A nanobody against a Dictyoglomus transcriptional regulatory protein

The starting design was a nanobody that lay against a largely helical face of its target, a transcriptional regulatory protein from Dictyoglomus, using its framework as well as its three CDR loops. All structures and binding effects described here were computed, and nothing was measured.

Target sequence: MKKILIVEDEQNVRGLIKETLEFLNKYEIHEAGTGKEALEKIKELNPDLVILDIMLPDIDGYTICEQIKEDPSLNSLVLILTARSSDLDKRVGYSMGADDYMTKPFGLADLITRVENLLGE

Starting nanobody: QVQLVESGGGLVQAGGSLRLSCAASGSISSDYIEGWYRQAPGKQRELVAAIDEDGSTKYADSVKGRFTISRDNAKNTVYLQMNSLKPGDTAVYYCNLRLLGPGGPPKYWGQGTQVTVSS

The predicted pose of the binder on its target:
């Protein structure tokens, strides 16, 4: 079963993403509400996908994305999901190694489609 | 090959200003993003400001309205103008250049320059 870590500090948004993906009955879902918690869980779980908000209270999400992609022991794909929507924001995210980029507000069907595309389902 | 040299750091009182410079040597033949990052003791490195080859800019929320990134193409130099400095801006500041292209983007870092803001 593929493992997904949702990194989002806003509890309502994090819960919505979790409930949506759990409804599919395909994934083992994990959560982090801070960047520090995220880094710990990424190391512990080596998740198949990290859904990552850039705007975290403690650690810049770009830094987390880059650390994931520079660590040869990790195999995680990164979907950035954030309110930062400028073209330069997206280029920075991809330059850090992000595999896909979604902006808030987002559609749940679009989220599901992107997750399935990244995980090959 | 690209080499990056930062300058302009130092000690400044709260409310003061500093201008950091990052001179690049070498030729750049692809699209790129240049940026300033900072790292305070015990914290992760964070992006402060970025500028692309077309002059588009972005800023961290904590510095927006106070810091300005700019580029002088004739001197191949990127600047960070830091106004209204706060003790929380104390960090080592690094300039960075990321080439965009297939095979993963090569990136270059400067050695860093210390900025210390006293209360």
């Amino acid at each position: 079963m593929k493992k997904i870590l949702i990194v989002e500090d806003e509890q309502n948004v994090r819960g919505l993403i979790k409930e949506t993906l759990e409804f599919l009955n395909k994934y083992e879902i994990h959560e982090a509400g801070t960047g520090k918690e995220a880094l710990e869980k990424i190391k512990e779980l080596n998740p198949d996908l990290v859904i990552l908000d850039i705007m975290l209270p403690d650690i810049d999400g770009y830094t987390i994305c880059e650390q994931i992609k520079e660590d040869p022991s990790l195999n995680s794909l990164v979907l950035i999901l954030t309110a930062r929507s400028s073209d330069l924001d997206k280029r920075v995210g991809y330059s850090m190694g992000a595999d896909d980029y979604m902006t808030k507000p987002f559609g749940l069907a679009d989220l599901i489609t992107r997750v399935e595309n990244l995980l090959g389902e | 090959q690209v080499q990056l040299v930062e300058s302009g750091g130092g000690l400044v009182q709260a409310g003061g200003s500093l201008r950091l410079s990052c001179a690049a040597s070498g030729s750049i033949s692809s699209d790129y993003i240049e940026g300033w990052y900072r790292q305070a003791p015990g914290k992760q490195r964070e992006l402060v400001a970025a500028i692309d080859e077309d002059g588009s800019t972005k800023y961290a929320d904590s510095v927006k309205g106070r810091f300005t990134i700019s580029r002088d193409n004739a001197k191949n130099t990127v600047y960070l103008q830091m106004n209204s400095l706060k003790p929380g801006d104390t960090a080592v500041y690094y300039c960075n250049l990321r080439l965009l292209g297939p095979g993963g983007p090569p990136k270059y870092w400067g050695q860093g320059t210390q900025v210390t803001v006293s209360s």

Numbering runs sequentially along each chain, without an antibody scheme. The nanobody's Ile33 rested on target Leu88, Arg91 and Val92, and its Tyr37 on Met96. Framework residues Gln44, Arg45 and Leu47 hydrogen-bonded to target Gln67, Thr63 and Asp60, respectively. Salt bridges tied CDR2 to target Arg91 and Asp89, and CDR3 to Glu66 and Glu70. Each candidate carried nanobody mutations made on the best design so far, called the reference.

The first candidate, Y32F, changed a CDR1 tyrosine with no steady hold on the target. Computed binding went down, and the model could not place the nanobody with confidence. The contacts did not explain this, though the hydroxyl may have supported the loop.

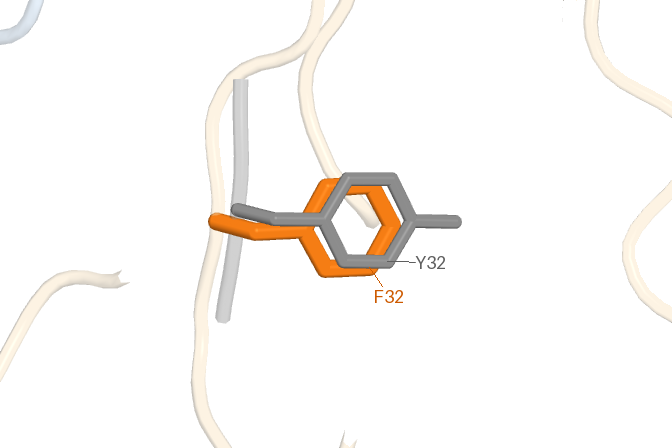
Y32F with no target residue close enough to draw; close-ups show old side chains in gray, new ones in orange and target residues in blue. Here and below, any dashes link polar atoms that lie close in one sampled model; some don't hold up in repeat predictions, and the text doesn't count them.

Next came D31N, L100V and P105T. Asp31 in CDR1 had grazed target Arg91, while in CDR3 Leu100 had brushed Arg91 and Ser95 and Pro105 had rested on Ser95. The result was a predicted gain, and this became the reference. Asn31 hydrogen-bonded to Arg91 and Thr105 to the Ser95 backbone, though the nanobody's Glu53 lost its salt bridge to Arg91. The new hydrogen bonds may have helped, but no mutation could be credited alone.

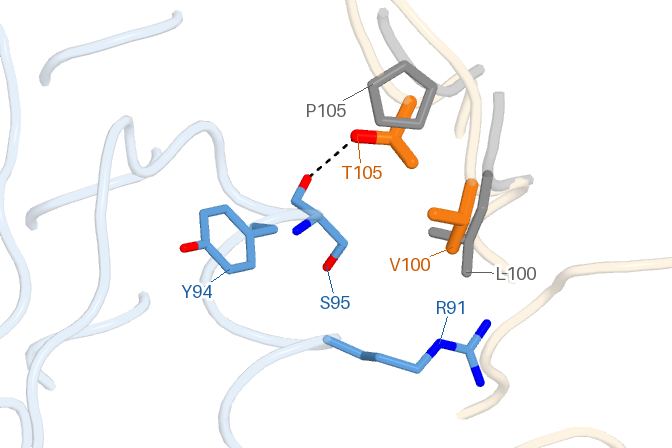
P105T and L100V beside target Arg91, Tyr94 and Ser95.

S56P, R98K and K107R were combined. Ser56 in CDR2 had skimmed target Leu88; in CDR3, Arg98 had paired with Glu66 and leaned on Met96, and Lys107 had bridged Glu66 and Glu70. Predicted affinity decreased sharply, with no reliable pose. The charges were preserved, so side-chain geometry may have mattered, or proline may have distorted CDR2.

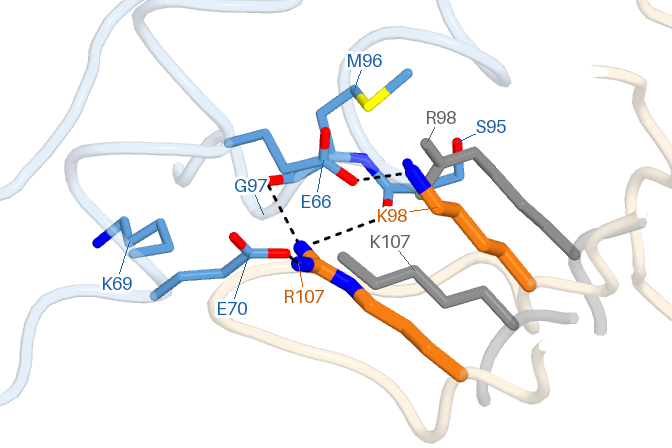
K107R and R98K near target Glu66, Glu70 and Met96.

T57K replaced a CDR2 threonine at the fringe of target Leu88. Computed binding was essentially unchanged, and the reference stayed. The lysine remained just as peripheral, apparently finding no partner for its charge.

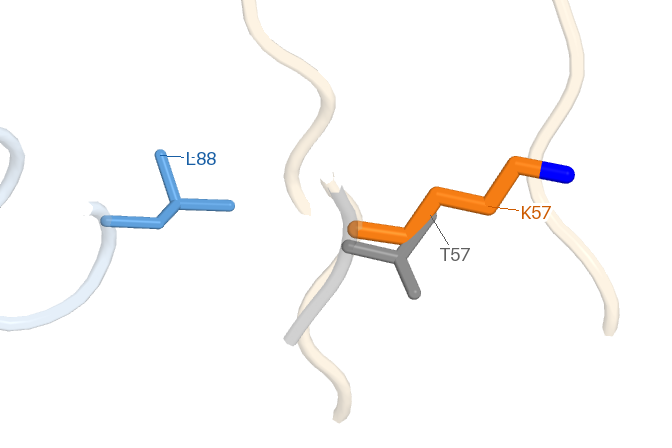
T57K beside target Leu88.

K58M altered a CDR2 lysine that had packed against target Leu88 and Asp89, forming a salt bridge with the latter while lying close to Arg84. This brought a large predicted gain and a new reference. Met58 settled against target Tyr62 and Leu88, and the nanobody's Glu53 regained its bridge to Arg91. Removing a positive charge near Arg84 and fitting a flexible, nonpolar chain to this patch probably outweighed the lost salt bridge.

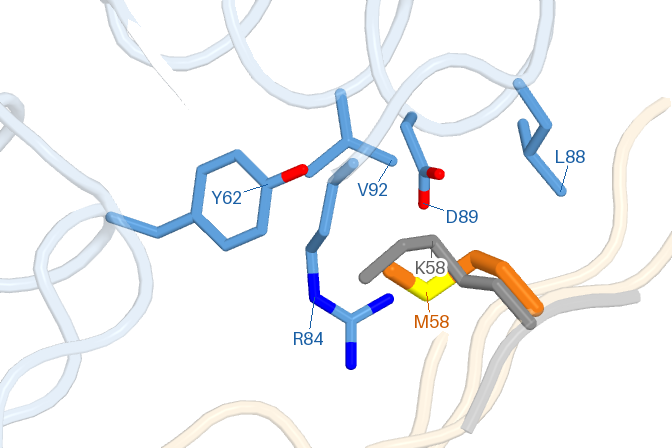
K58M among target Tyr62, Arg84, Leu88, Asp89 and Val92.

E53D and T105V changed the glutamate paired with target Arg91 and the threonine resting on Ser95. The candidate was about as likely to bind, by the model, and was not kept. Asp53 maintained the salt bridge and Val105 the packing, suggesting some latitude at both sites.

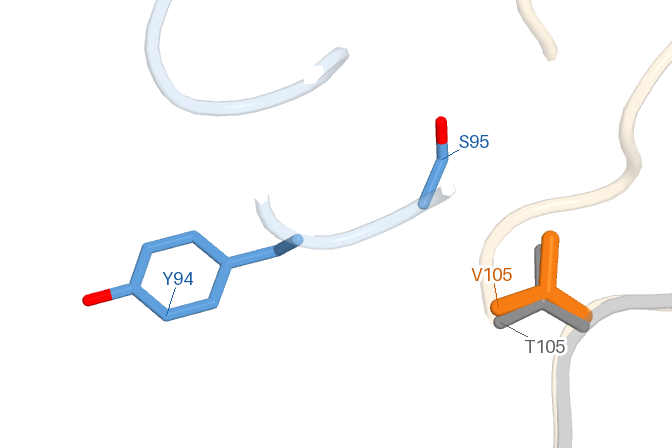
T105V beside target Tyr94 and Ser95.

A50I, D52Y and E53Q all fell in CDR2. Ala50 had lightly touched target Leu88 and Val92, Asp52 had packed on Leu88, and both acids had paired with Arg91. The set was predicted to diminish binding greatly, and no dependable pose emerged. Losing the negative charges facing Arg91 was a plausible cause, as was crowding near Leu88.

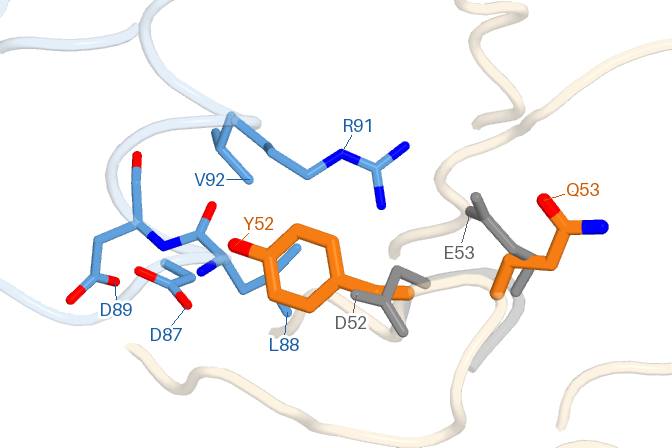
D52Y and E53Q laid onto the earlier design's pose, near target Leu88 and Arg91.

Another candidate carried N31F, M58F and K107R. In the reference, Asn31 lay just within reach of target Arg91, Met58 sat on Tyr62 and Leu88, and Lys107 bridged Glu66 and Glu70. Computed binding fell steeply, leaving the placement uncertain. A rigid ring may not have fitted at 58, but K107R had now featured in two large predicted losses and was also suspect.

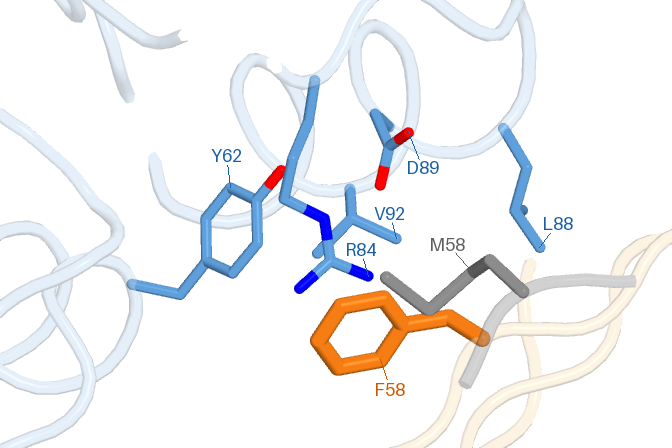
M58F among target Tyr62, Arg84, Leu88 and Val92.

S56R and V100Y enlarged residues that had only brushed the target, Ser56 at Leu88 and Val100 at Arg91 and Ser95. Predicted affinity decreased. Arg56 formed a salt bridge with target Asp87 but came near the like-charged Arg91, and Tyr100 packed on Arg91 while the nanobody's Thr105 lost its packing on Ser95. Repulsion and lost packing may have outweighed the additions.

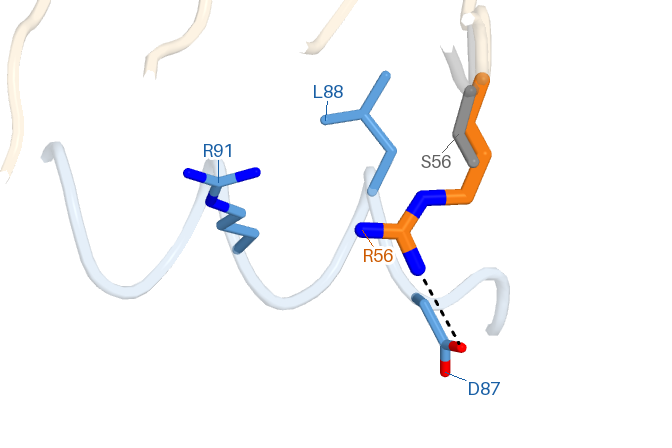
S56R near target Asp87, Leu88 and Arg91.

N31P put proline in place of the asparagine bordering target Arg91. By the model, this candidate was less likely to bind. Pro31 still grazed Arg91, so the contacts offered little explanation; proline may have constrained CDR1, and it could not form asparagine's side-chain hydrogen bonds.

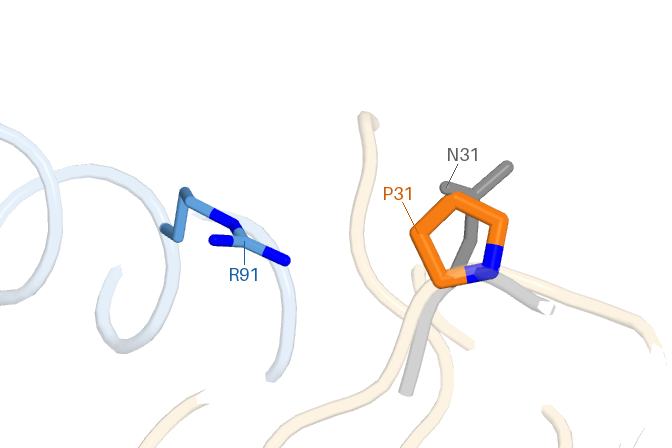
N31P beside target Arg91.

Y32F returned alongside D52E and V100E. Tyr32 and Val100 had been at the margin of target Arg91, Val100 also near Ser95, whereas Asp52 had bridged Arg91 and packed on Leu88. A large predicted loss followed, without a trustworthy pose. Y32F had already been unfavorable alone in the starting design, and the longer acid at 52 may have added a poor fit.

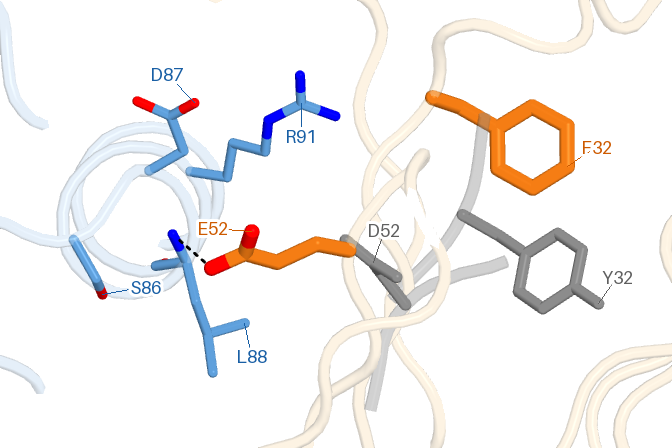
D52E and Y32F near target Asp87, Leu88 and Arg91.

D52Q, R98Y and K107P replaced the aspartate paired with target Arg91, the arginine on Glu66 and Met96, and the lysine bridging Glu66 and Glu70. Computed binding dropped a long way, and the model settled on no convincing arrangement. Removing complementary charges on both sides of the interface was the likely reason.

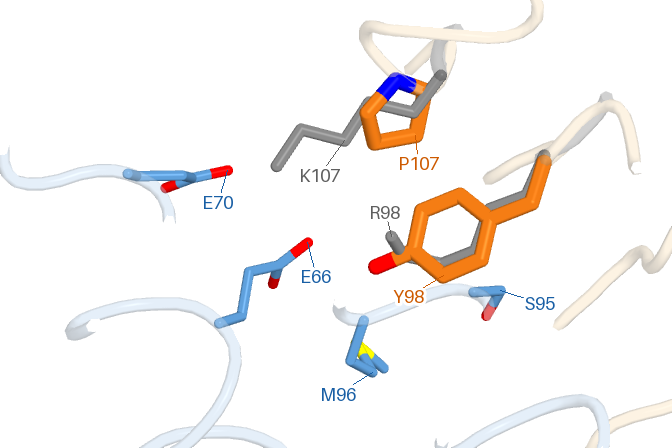
R98Y and K107P laid onto the earlier design's pose, near target Glu66, Glu70 and Met96.

M58L exchanged the methionine lying on target Tyr62 and Leu88 for another hydrophobic residue. Predicted affinity decreased greatly. Leu58 packed against Leu88, Asp89 and Val92 but no longer against Tyr62. Hydrophobicity alone therefore seemed insufficient, and methionine's longer, unbranched chain probably supplied the necessary reach.

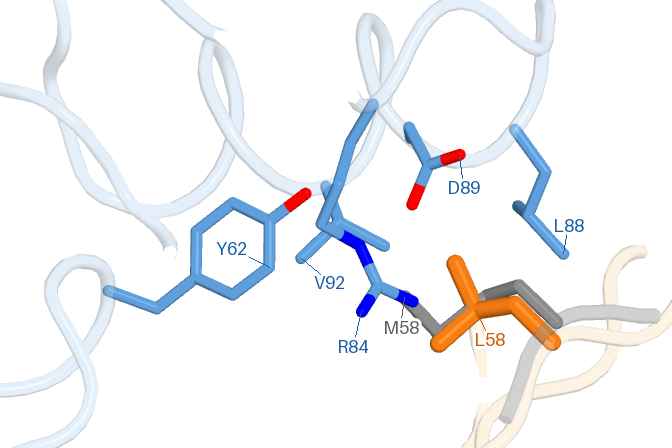
M58L among target Tyr62, Leu88, Asp89 and Val92.

Y32N, I51L and Y59F came together. Tyr32 had grazed target Arg91 and Ile51 had grazed Leu88, while the backbone of Tyr59 had hydrogen-bonded to Arg84. The candidate was much less likely to bind, by the model. Asn32 stayed marginal, Leu51 lost steady contact, and Phe59 lacked the hydrogen bond. Since that bond used the backbone, its loss suggested a shift in CDR2.

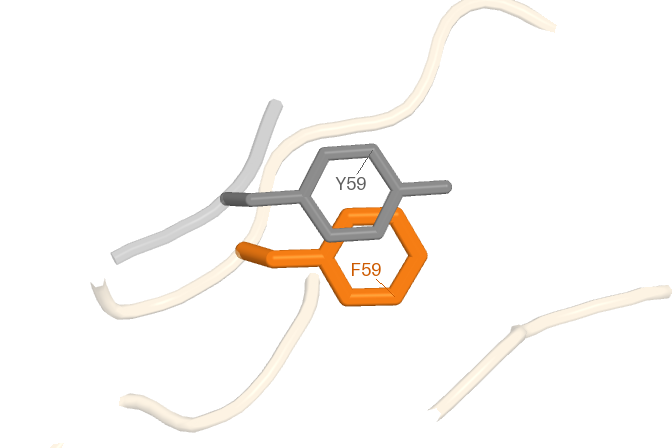
Y59F, with no target residue close enough to draw.

D54E lengthened a CDR2 acid that had no consistent target contact. Predicted affinity held level, and the reference was retained. Glu54 also stayed clear, and a new salt bridge between the nanobody's Arg45 and target Glu66 brought no evident benefit.

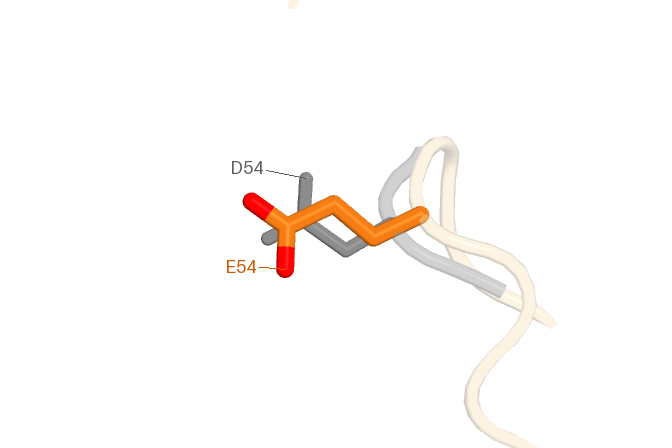
D54E, with no target residue near enough to show.

V100L and P106K changed CDR3, where Val100 had skimmed target Arg91 and Ser95 and Pro106 had made no steady contact. The pair was predicted to boost binding and became the reference. Neither residue gained contacts, but the nanobody's Arg98 added a hydrogen bond to the target's Ser95 backbone. The effect was probably indirect, through the loop's conformation, and could not be assigned to either mutation.

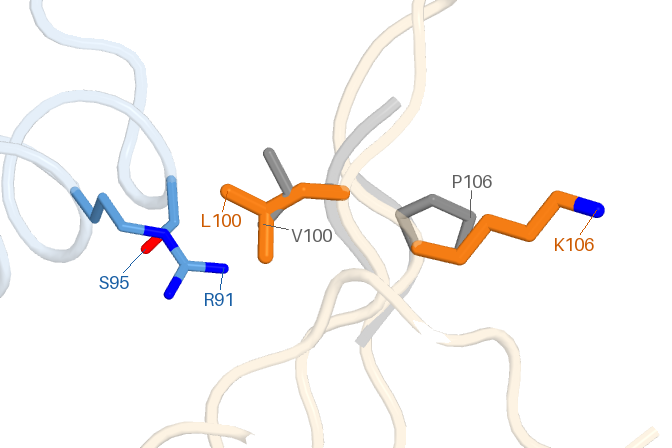
V100L and P106K near target Arg91 and Ser95.

Y32S, I33T and D52E changed the tyrosine bordering target Arg91, the isoleucine resting on Leu88, Arg91 and Val92, and the aspartate touching Leu88 and bridging Arg91. The predicted loss was large, and the pose was unresolved. A smaller, polar threonine plausibly weakened the hydrophobic contact, although positions 32 and 52 had also figured in earlier predicted losses.

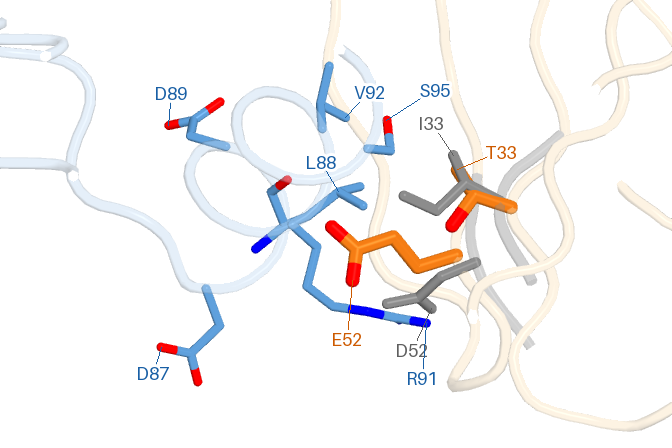
D52E and I33T laid onto the earlier design's pose, near target Leu88, Arg91 and Val92.

The best design overall was the V100L and P106K candidate. It differed from the start by D31N, K58M, P105T and P106K, with Leu100 restored. Its predicted binding was far better than the start's, and its interface was confidently modelled.

Final nanobody: QVQLVESGGGLVQAGGSLRLSCAASGSISSNYIEGWYRQAPGKQRELVAAIDEDGSTMYADSVKGRFTISRDNAKNTVYLQMNSLKPGDTAVYYCNLRLLGPGGTKKYWGQGTQVTVSS

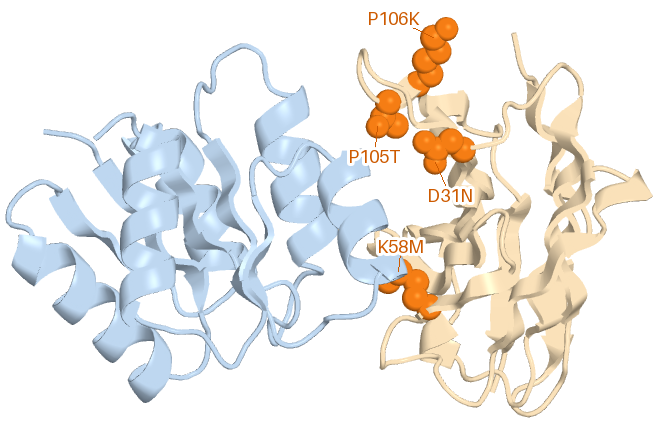
The final complex, with the target pale blue, the nanobody pale orange and side chains that differ from the start as orange spheres.

For this target, the predictions favored nonpolar packing flanked by matched charges. The target's Tyr62, Leu88 and Val92 patch was best served by nanobody Met58, with Ile33 alongside. Target Arg91 was met by Asp52, an acid at 53 and hydrogen-bonding Asn31, while Glu66 and Glu70 were met by Lys107, with Arg98 also on Glu66. The nanobody's Tyr37, Gln44, Arg45, Leu47, Tyr59 and Asp61 held the remaining surface, including target Met96 and Arg84, though most were never varied.

The predictions argued against lysine or leucine at nanobody position 58, proline at 31 and replacing Tyr32. They also favored leaving Ile33, Asp52, Arg98 and Lys107 alone and keeping positive charge away from target Arg91, although that evidence came only from combined mutations.